The target is a secreted protein from Kitasatospora, and the binder is a nanobody (VHH).

Target sequence: MTTPLLLFVTLDGVNHPLASCRWVRYDPNGCATGSAPGTTAVDADTAATHFTSTRRDRAREHRRGVRYRLVALEEWREHVKPCLLGECTHQNAA

Starting nanobody: QVQLVESGGGLVQAEGSLRLSCLVSGDTSNVEAMGWYRQAPGKQREFVARITDDGKIKYADSVRGRFTISKDNSKKTLYLQMGSLQPEDTAVYYCRLAGLLVYWGQGTQVTVSS

Structure prediction before any mutation:
């Protein structure tokens, strides 16, 4: 049995455990429309494959303005999770 | 892939009770929240209730005190216990799951007669 490797990522100059981070799918208005654990992908292109399976559909959503970002736990709790719950005001703010 | 199937709707007299169920199938490893929404004829879909993965509950003001949301993780089922039903509660009720993506069920009709 092996000890799990603790991986860290630097976001905005601060180190975070990768396991505490989330990959977030954002629509063109900046609303969070999906999430996955930070450990599911090493970069945004790989993360996108977990949300949208075909290359054609990923290209379409990218052209439409869909983006994927890795976010730390604090941003997740304060800004992303409320949006996933339908409690954000992105359409009103835009 | 996730599928949501609502059941338990029907016709009920005012002041009556119903219990809605939403059976979840597929990969639920990334669930953040589940909830209920409703849409009456000619109106926009409106929020009813939701429960987060860590158990925090929110209700629309119009149903607070009359409706209770709950879940049974072992059965992968979300419930809405509806009491003191009024004709204004008549709508199609939808289950929603926010996880890898946002998913919706196809809905179950609730009709409350006076």
């Amino acid at each position: 049995m092996t000890t799990p490797l603790l991986l860290f990522v630097t976001l905005d100059g601060v180190n975070h455990p990768l396991a505490s981070c989330r990959w977030v799918r954002y629509d063109p208005n900046g609303c969070a429309t999906g999430s996955a654990p930070g450990t599911t992908a090493v970069d945004a292109d790989t993360a996108a494959t977990h949300f949208t399976s075909t290359r054609r559909d990923r290209a379409r959503e990218h052209r439409r303005g869909v983006r994927y970002r890795l976010v730390a736990l604090e941003e997740w709790r304060e800004h992303v999770k409320p949006c996933l719950l339908g409690e954000c005001t992105h359409q009103n703010a835009a | 892939q996730v599928q949501l199937v609502e059941s338990g709707g029907g016709l009920v007299q005012a002041e009556g009770s119903l219990r809605l169920s939403c059976l979840v199938s597929g990969d639920t490893s990334n669930v953040e929240a589940m909830g209920w929404y409703r849409q009456a004829p000619g109106k926009q879909r409106e929020f009813v209730a939701r429960i987060t993965d860590d158990g925090k509950i929110k209700y629309a003001d119009s149903v607070r005190g009359r409706f209770t949301i709950s879940k049974d993780n072992s059965k992968k089922t979300l419930y809405l216990q509806m009491g003191s039903l009024q004709p204004e509660d008549t709508a199609v009720y939808y289950c929603r799951l926010a996880g890898l993506l946002v998913y919706w069920g196809q809905g179950t009709q609730v009709t409350v007669s006076s």

The site on the target includes strand residues Arg22, Arg25 and Thr33 to Pro37, helical residues such as His50, Phe51, Trp76, Lys81, Leu84 and Leu85, and loop residues such as Glu87. Numbering runs sequentially along each chain and follows no antibody scheme.

All structures and binding effects here are computed rather than measured, and may be mistaken. Each design is made from the baseline, the best design so far, and compared with it. The first baseline is the starting nanobody, which the calculation cannot place reliably on the target.

## Design 1: L100D

L100D, in CDR3, ranks worse than the baseline. It trades a hydrophobic side chain for a short acidic one, but neither version has a dependable pose, so contacts cannot explain the result.

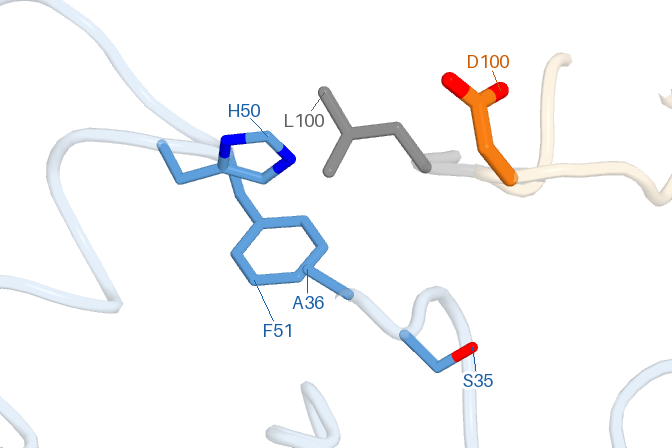
L100D with target Ser35, Ala36, His50 and Phe51, showing the old side chain in gray, the new one in orange and target residues in blue. Dashes in these pictures mark polar contacts in a single prediction; the text counts only contacts that most of the models share.

## Design 2: D53E+G99R

The calculation disfavors D53E+G99R. An acid in CDR2 grows longer, and a flexible CDR3 glycine becomes large and positive. The binding position stays uncertain, and the two effects cannot be separated.

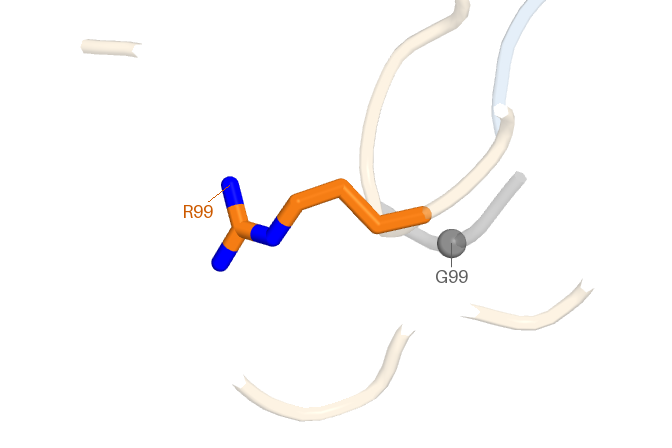
G99R, with no target residue near enough to be drawn.

## Design 3: T52N+V102R

T52N+V102R is expected to hurt. Position 52 in CDR2 stays polar and neutral, while position 102 in CDR3 gains a charge. No reliable pose emerges to suggest which edit matters.

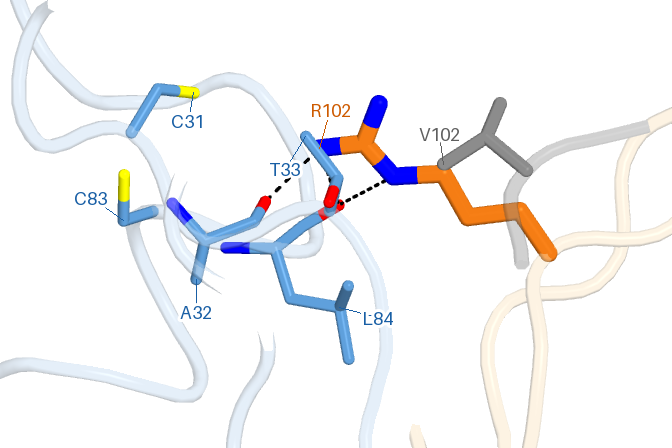
V102R with target Cys31, Ala32, Thr33, Cys83 and Leu84.

## Design 4: E32F+L101Y

With E32F+L101Y, the nanobody ranks worse. Aromatic rings often supply buried surface at an interface, but adding these to CDR1 and CDR3 leaves the complex unresolved.

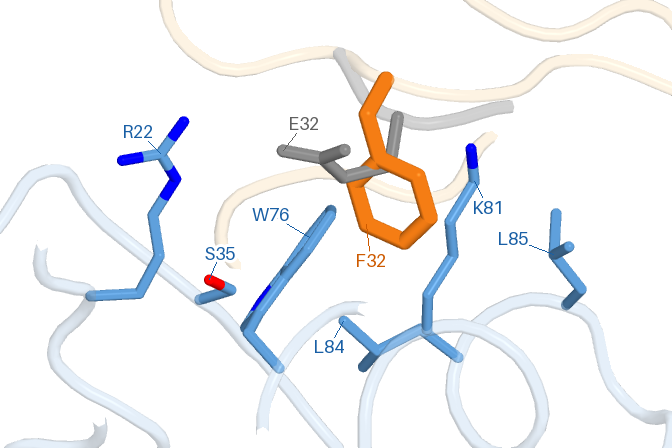
E32F with target Arg22, Ser35, Trp76, Lys81, Leu84 and Leu85.

## Design 5: G99L+L100M

G99L+L100M is disfavored. The pair adds hydrophobic bulk to CDR3 and removes the backbone freedom of glycine. There are still no trustworthy contacts to interpret.

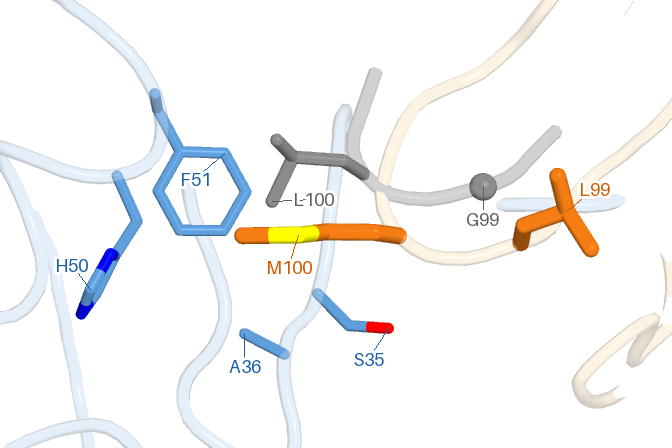
G99L+L100M with target Ser35, Ala36, His50 and Phe51.

## Design 6: R50Y+V102S

R50Y+V102S ranks below the baseline. CDR2 loses a positive charge, and a CDR3 valine becomes small and polar. The pose remains undefined, so the cause is unclear, and the starting nanobody stays the baseline.

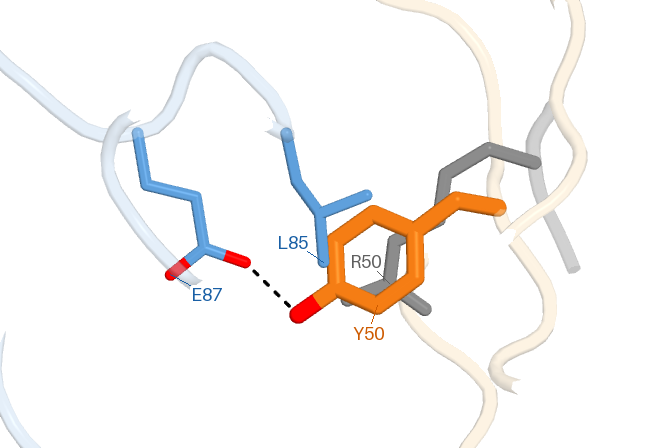
R50Y with target Leu85 and Glu87.

## Design 7: T52E

T52E ranks far better, and the nanobody now has a well-defined position on the target. The new Glu52 in CDR2 forms a salt bridge with target Lys81 and rests against target Leu85.

Glutamate probably suits this spot because its carboxylate can reach the lysine while its methylene groups cover the leucine. Threonine lacks both the charge and the reach, as does the asparagine tried with another edit in design 3. T52E is carried forward.

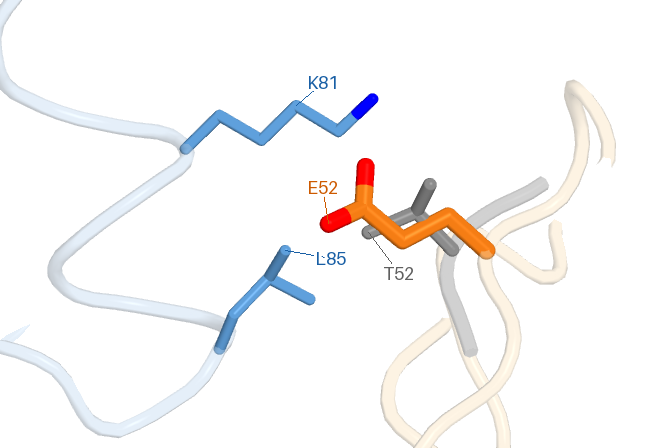
T52E with target Lys81 and Leu85.

## Design 8: R96L+L100R

R96L+L100R, both in CDR3, is strongly disfavored. In the baseline, binder Arg96 hydrogen-bonds to the backbone of target Leu84, while binder Leu100 pairs its backbone with target Ser35 and lies against target Phe51.

After the edits, the nanobody can no longer be placed reliably. A leucine side chain cannot replace the arginine's hydrogen bond, which may be part of the cause, although either edit could contribute.

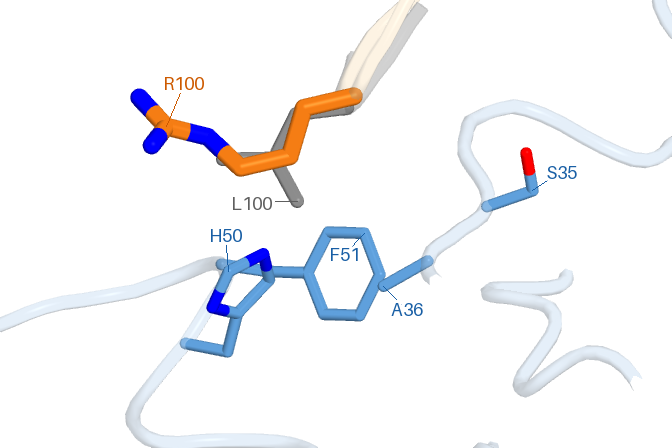
L100R with target Ser35, Ala36, His50 and Phe51.

## Design 9: R50I+L101G

R50I+L101G ranks far worse. In CDR2, Ile50 keeps the arginine's contact with target Leu85 but loses its salt bridge to target Glu87. In CDR3, Gly101 gives up the leucine's packing against target Arg25 and only grazes target Thr33 and Gly34.

The bridge from binder Lys58 to target Glu87 also goes, along with the backbone bond from binder Leu100 to target Ser35. Binder Glu32 gains a hydrogen bond to that serine and binder Arg96 meets target Leu85, but these gains apparently do not compensate.

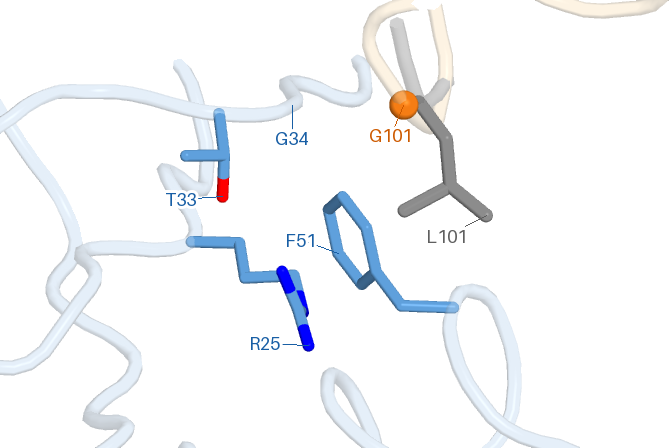
L101G with target Arg25, Thr33, Gly34 and Phe51.

## Design 10: G99A+L100R

G99A+L100R is expected to hurt. Binder Gly99 makes a backbone hydrogen bond with target Ser35, whereas Ala99 only brushes that strand. Binder Arg100 retains the leucine's contacts with target Ser35 and Phe51 and adds a hydrogen bond to the backbone of target His50.

Elsewhere, binder Glu52 ends up near the like charge of target Glu87. That repulsion and the lost backbone bond may outweigh the added contact, though neither edit is tested alone.

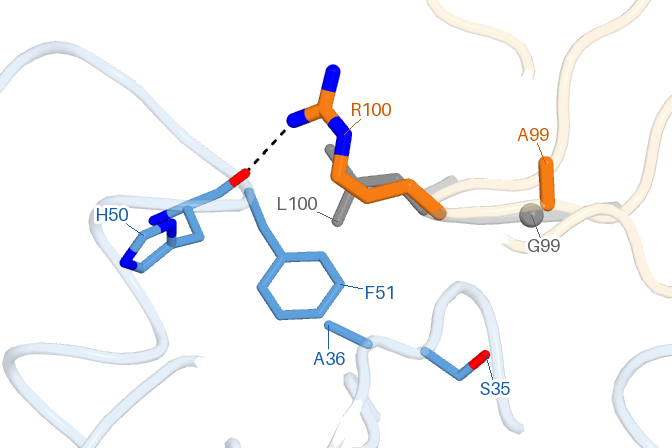
G99A+L100R with target Ser35, Ala36, His50 and Phe51.

## Design 11: R50L

On its own, R50L ranks worse. Binder Leu50 still lies against target Leu85, but the salt bridge to target Glu87 disappears, and binder Asn30 loses contact with target Pro37. As with isoleucine in design 9, a hydrophobic side chain seems to do only part of the job of arginine, which offers both a nonpolar stem and a charged tip.

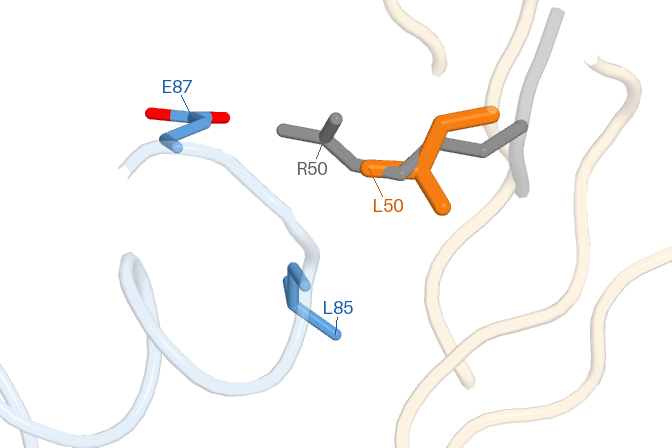
R50L with target Leu85 and Glu87.

## Design 12: E32I+V102I

The calculation favors E32I+V102I. In CDR1, Glu32 forms a salt bridge with target Arg22 and contacts target Trp76 and Leu84. Ile32 gives up the bridge and sits against target Trp76 and Lys81. In CDR3, Ile102 keeps the valine's backbone bond and packing with target Thr33. Binder Asn30 and Ala33 lose touch with target Pro37 and Leu85, respectively.

A nonpolar residue may be a better neighbor for the tryptophan ring, but the contacts do not clearly explain the gain or assign it to one edit. Both edits join T52E in the baseline.

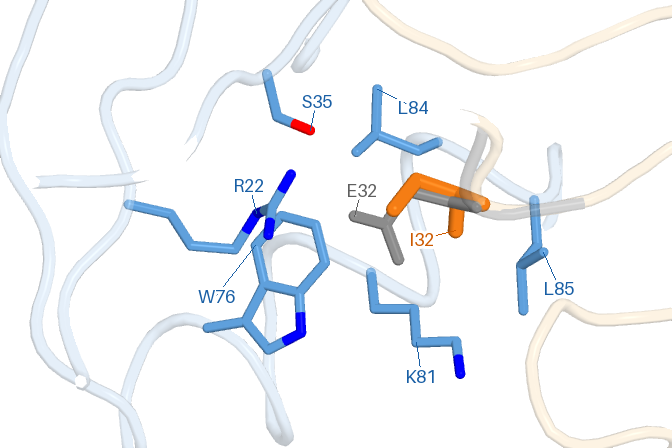
E32I with target Arg22, Ser35, Trp76, Lys81, Leu84 and Leu85.

## Design 13: L100F

L100F is disfavored. Binder Phe100 keeps the backbone bond with target Ser35, but its side chain meets target Ala36 instead of Phe51. Binder Gly99 loses its own bond to target Ser35, while binder Asn30 gains hydrogen bonds to target Arg22 and the Ser35 backbone. The rigid ring may shift CDR3 out of its close fit along the strand.

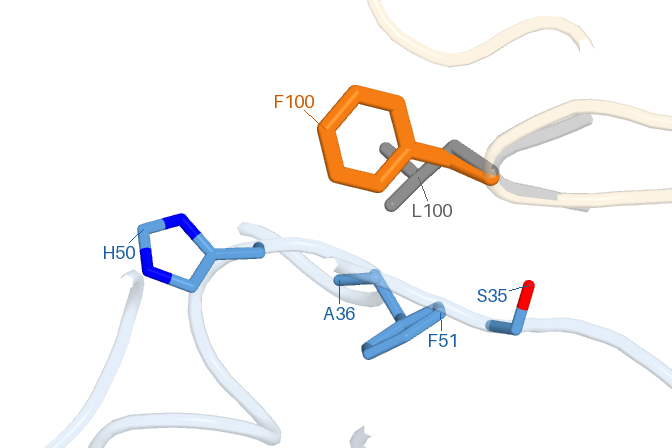
L100F with target Ser35, Ala36, His50 and Phe51.

## Design 14: K58T+R96Y

K58T+R96Y is expected to hurt considerably. In CDR2, Thr58 makes no lasting contact where lysine bridges to target Glu87. In CDR3, Tyr96 loses the arginine's bond to the target Leu84 backbone and only skims target Leu85.

Binder Gly99 also loses its bond to target Ser35, although binder Ile32 gains contact with target Leu84. Each edit removes a polar link, so this design alone cannot apportion the loss.

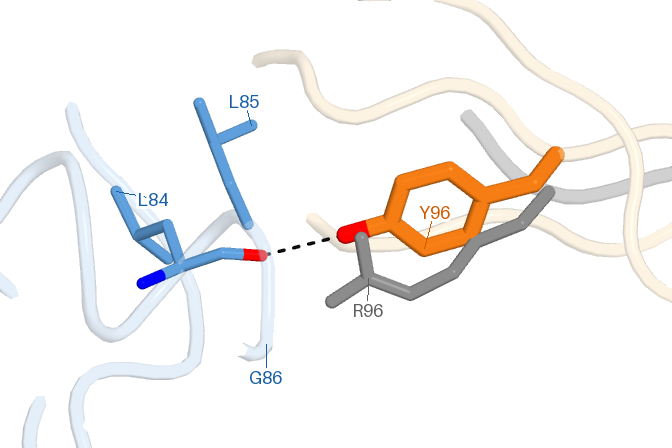
R96Y with target Leu84, Leu85 and Gly86.

## Design 15: L100Y+L101V

With L100Y+L101V, the design ranks far worse. Binder Tyr100 keeps the bond to target Ser35 and spreads over target Ala36, His50 and Phe51. The shorter Val101 makes only glancing contacts where binder Leu101 fits against target Arg25 and Phe51.

On either side, binder Gly99 loses its bond to target Ser35, and binder Ile102 loses both its bond and its packing with target Thr33. Binder Asn30 gains the same bonds as in design 13. Wider side-chain contact appears to be a poor exchange for backbone pairing.

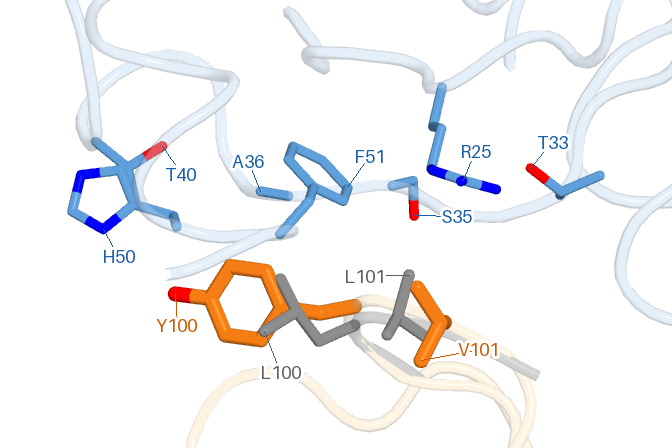
L100Y+L101V with target Arg25, Thr33, Ser35, Ala36, His50 and Phe51.

## Design 16: R96Y

R96Y alone is strongly disfavored, so a drop like that in design 14 does not require K58T. Binder Tyr96 loses the bond to the target Leu84 backbone and finds no stable partner. Binder Gly99 and Ile102 lose their links to target Ser35 and Thr33, despite new contacts from binder Ala33 and Arg50 to target Leu85. This suggests that Arg96 both grips the helix and helps hold CDR3 against the strand.

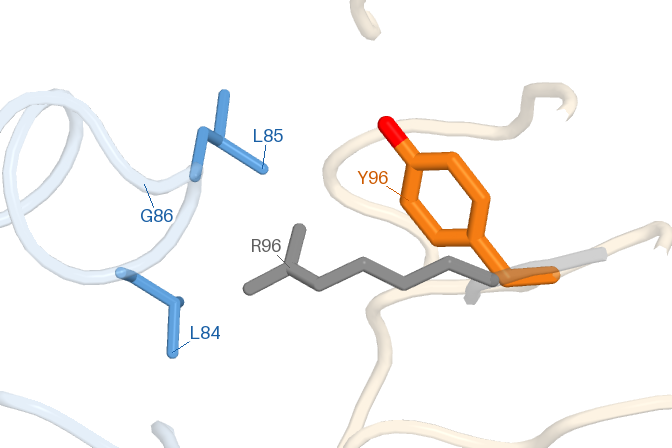
R96Y beside target Leu84, Leu85 and Gly86.

## Design 17: R50K+R96T

R50K+R96T ranks far below the baseline. Binder Lys50 preserves the salt bridge to target Glu87 but not the packing against target Leu85, which binder Ala33 now touches. Binder Thr96 loses the bond to target Leu84 and makes no persistent contact.

Binder Gly99 and Ile102 lose the same strand contacts as in design 16. The shared pattern points toward the loss of Arg96, though R50K may contribute.

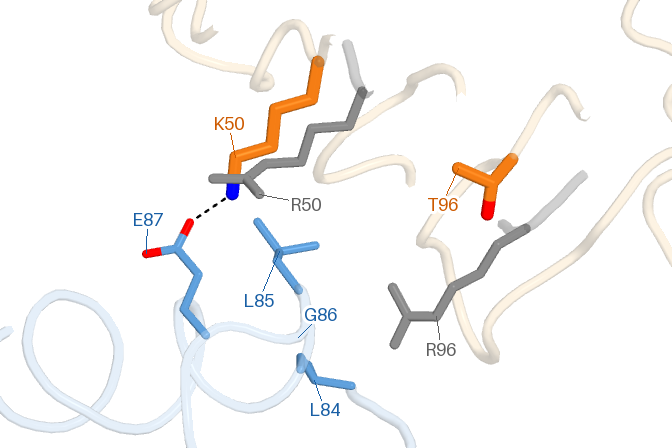
R50K+R96T with target Leu84, Leu85, Gly86 and Glu87.

## Design 18: T28I+L101H

T28I+L101H is expected to help. Position 28 in CDR1 has no consistent target contact as either residue. In CDR3, His101 stays against target Arg25 and replaces the leucine's packing against target Phe51 with a hydrogen bond to that residue's backbone. Binder Leu100 loses its backbone bond to target Ser35.

Histidine offers a flat face and a polar edge, which plausibly suits this spot, although an indirect effect of T28I cannot be excluded. Both edits are kept.

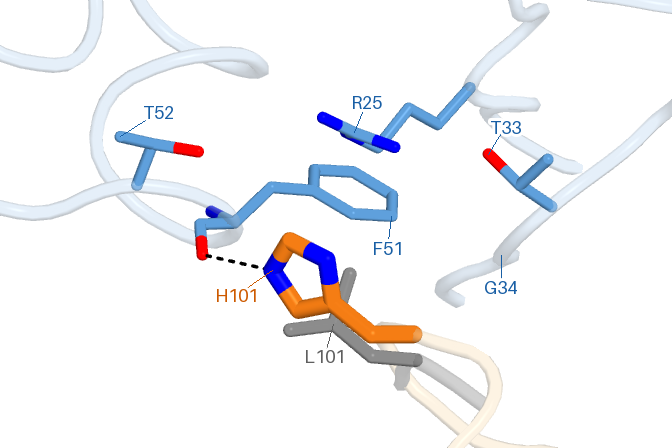
L101H with target Arg25, Thr33, Gly34, Phe51 and Thr52.

## The resulting nanobody

Design 18 is the best overall. It carries T28I+E32I+T52E+L101H+V102I, ranks far better than the start and has a confidently predicted interface.

Final sequence: QVQLVESGGGLVQAEGSLRLSCLVSGDISNVIAMGWYRQAPGKQREFVARIEDDGKIKYADSVRGRFTISKDNSKKTLYLQMGSLQPEDTAVYYCRLAGLHIYWGQGTQVTVSS

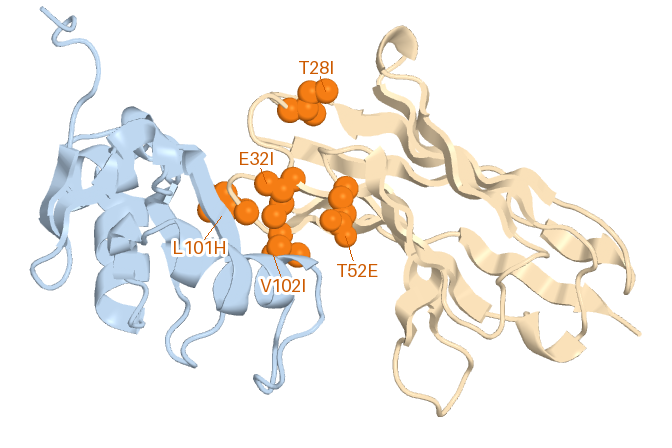
The whole final complex, with the target in pale blue, the binder in pale orange and side chains that differ from the start as orange spheres.

## What this target wants

The predictions favor a CDR2 that matches the charges around target Leu85. Binder Glu52 and Asp53 pair with target Lys81, while binder Arg50 and Lys58 pair with target Glu87. Glutamate at 52 is the only gain traced to a single edit. It and Arg50 each combine a salt bridge with packing against the target leucine.

In CDR3, the calculation prefers arginine at 96 to reach the target Leu84 backbone, with binder Gly99 and Ile102 pairing their backbones with target Ser35 and Thr33. Between them, it favors leucine at 100 against target Phe51 and a residue at 101 large enough to lie against target Arg25. Binder His101, Ile102 and the nonpolar Ile32 beside target Trp76 all belong to favored designs, though each arrives with a second edit.

The predictions argue against replacing binder Arg96, removing the charge at 50, enlarging Gly99, putting an aromatic ring or arginine at 100, or shrinking 101, with several of these warnings resting on paired edits. Once a pose is established, every design that loses the backbone bond between binder Gly99 and target Ser35 ranks worse, whatever contacts it adds.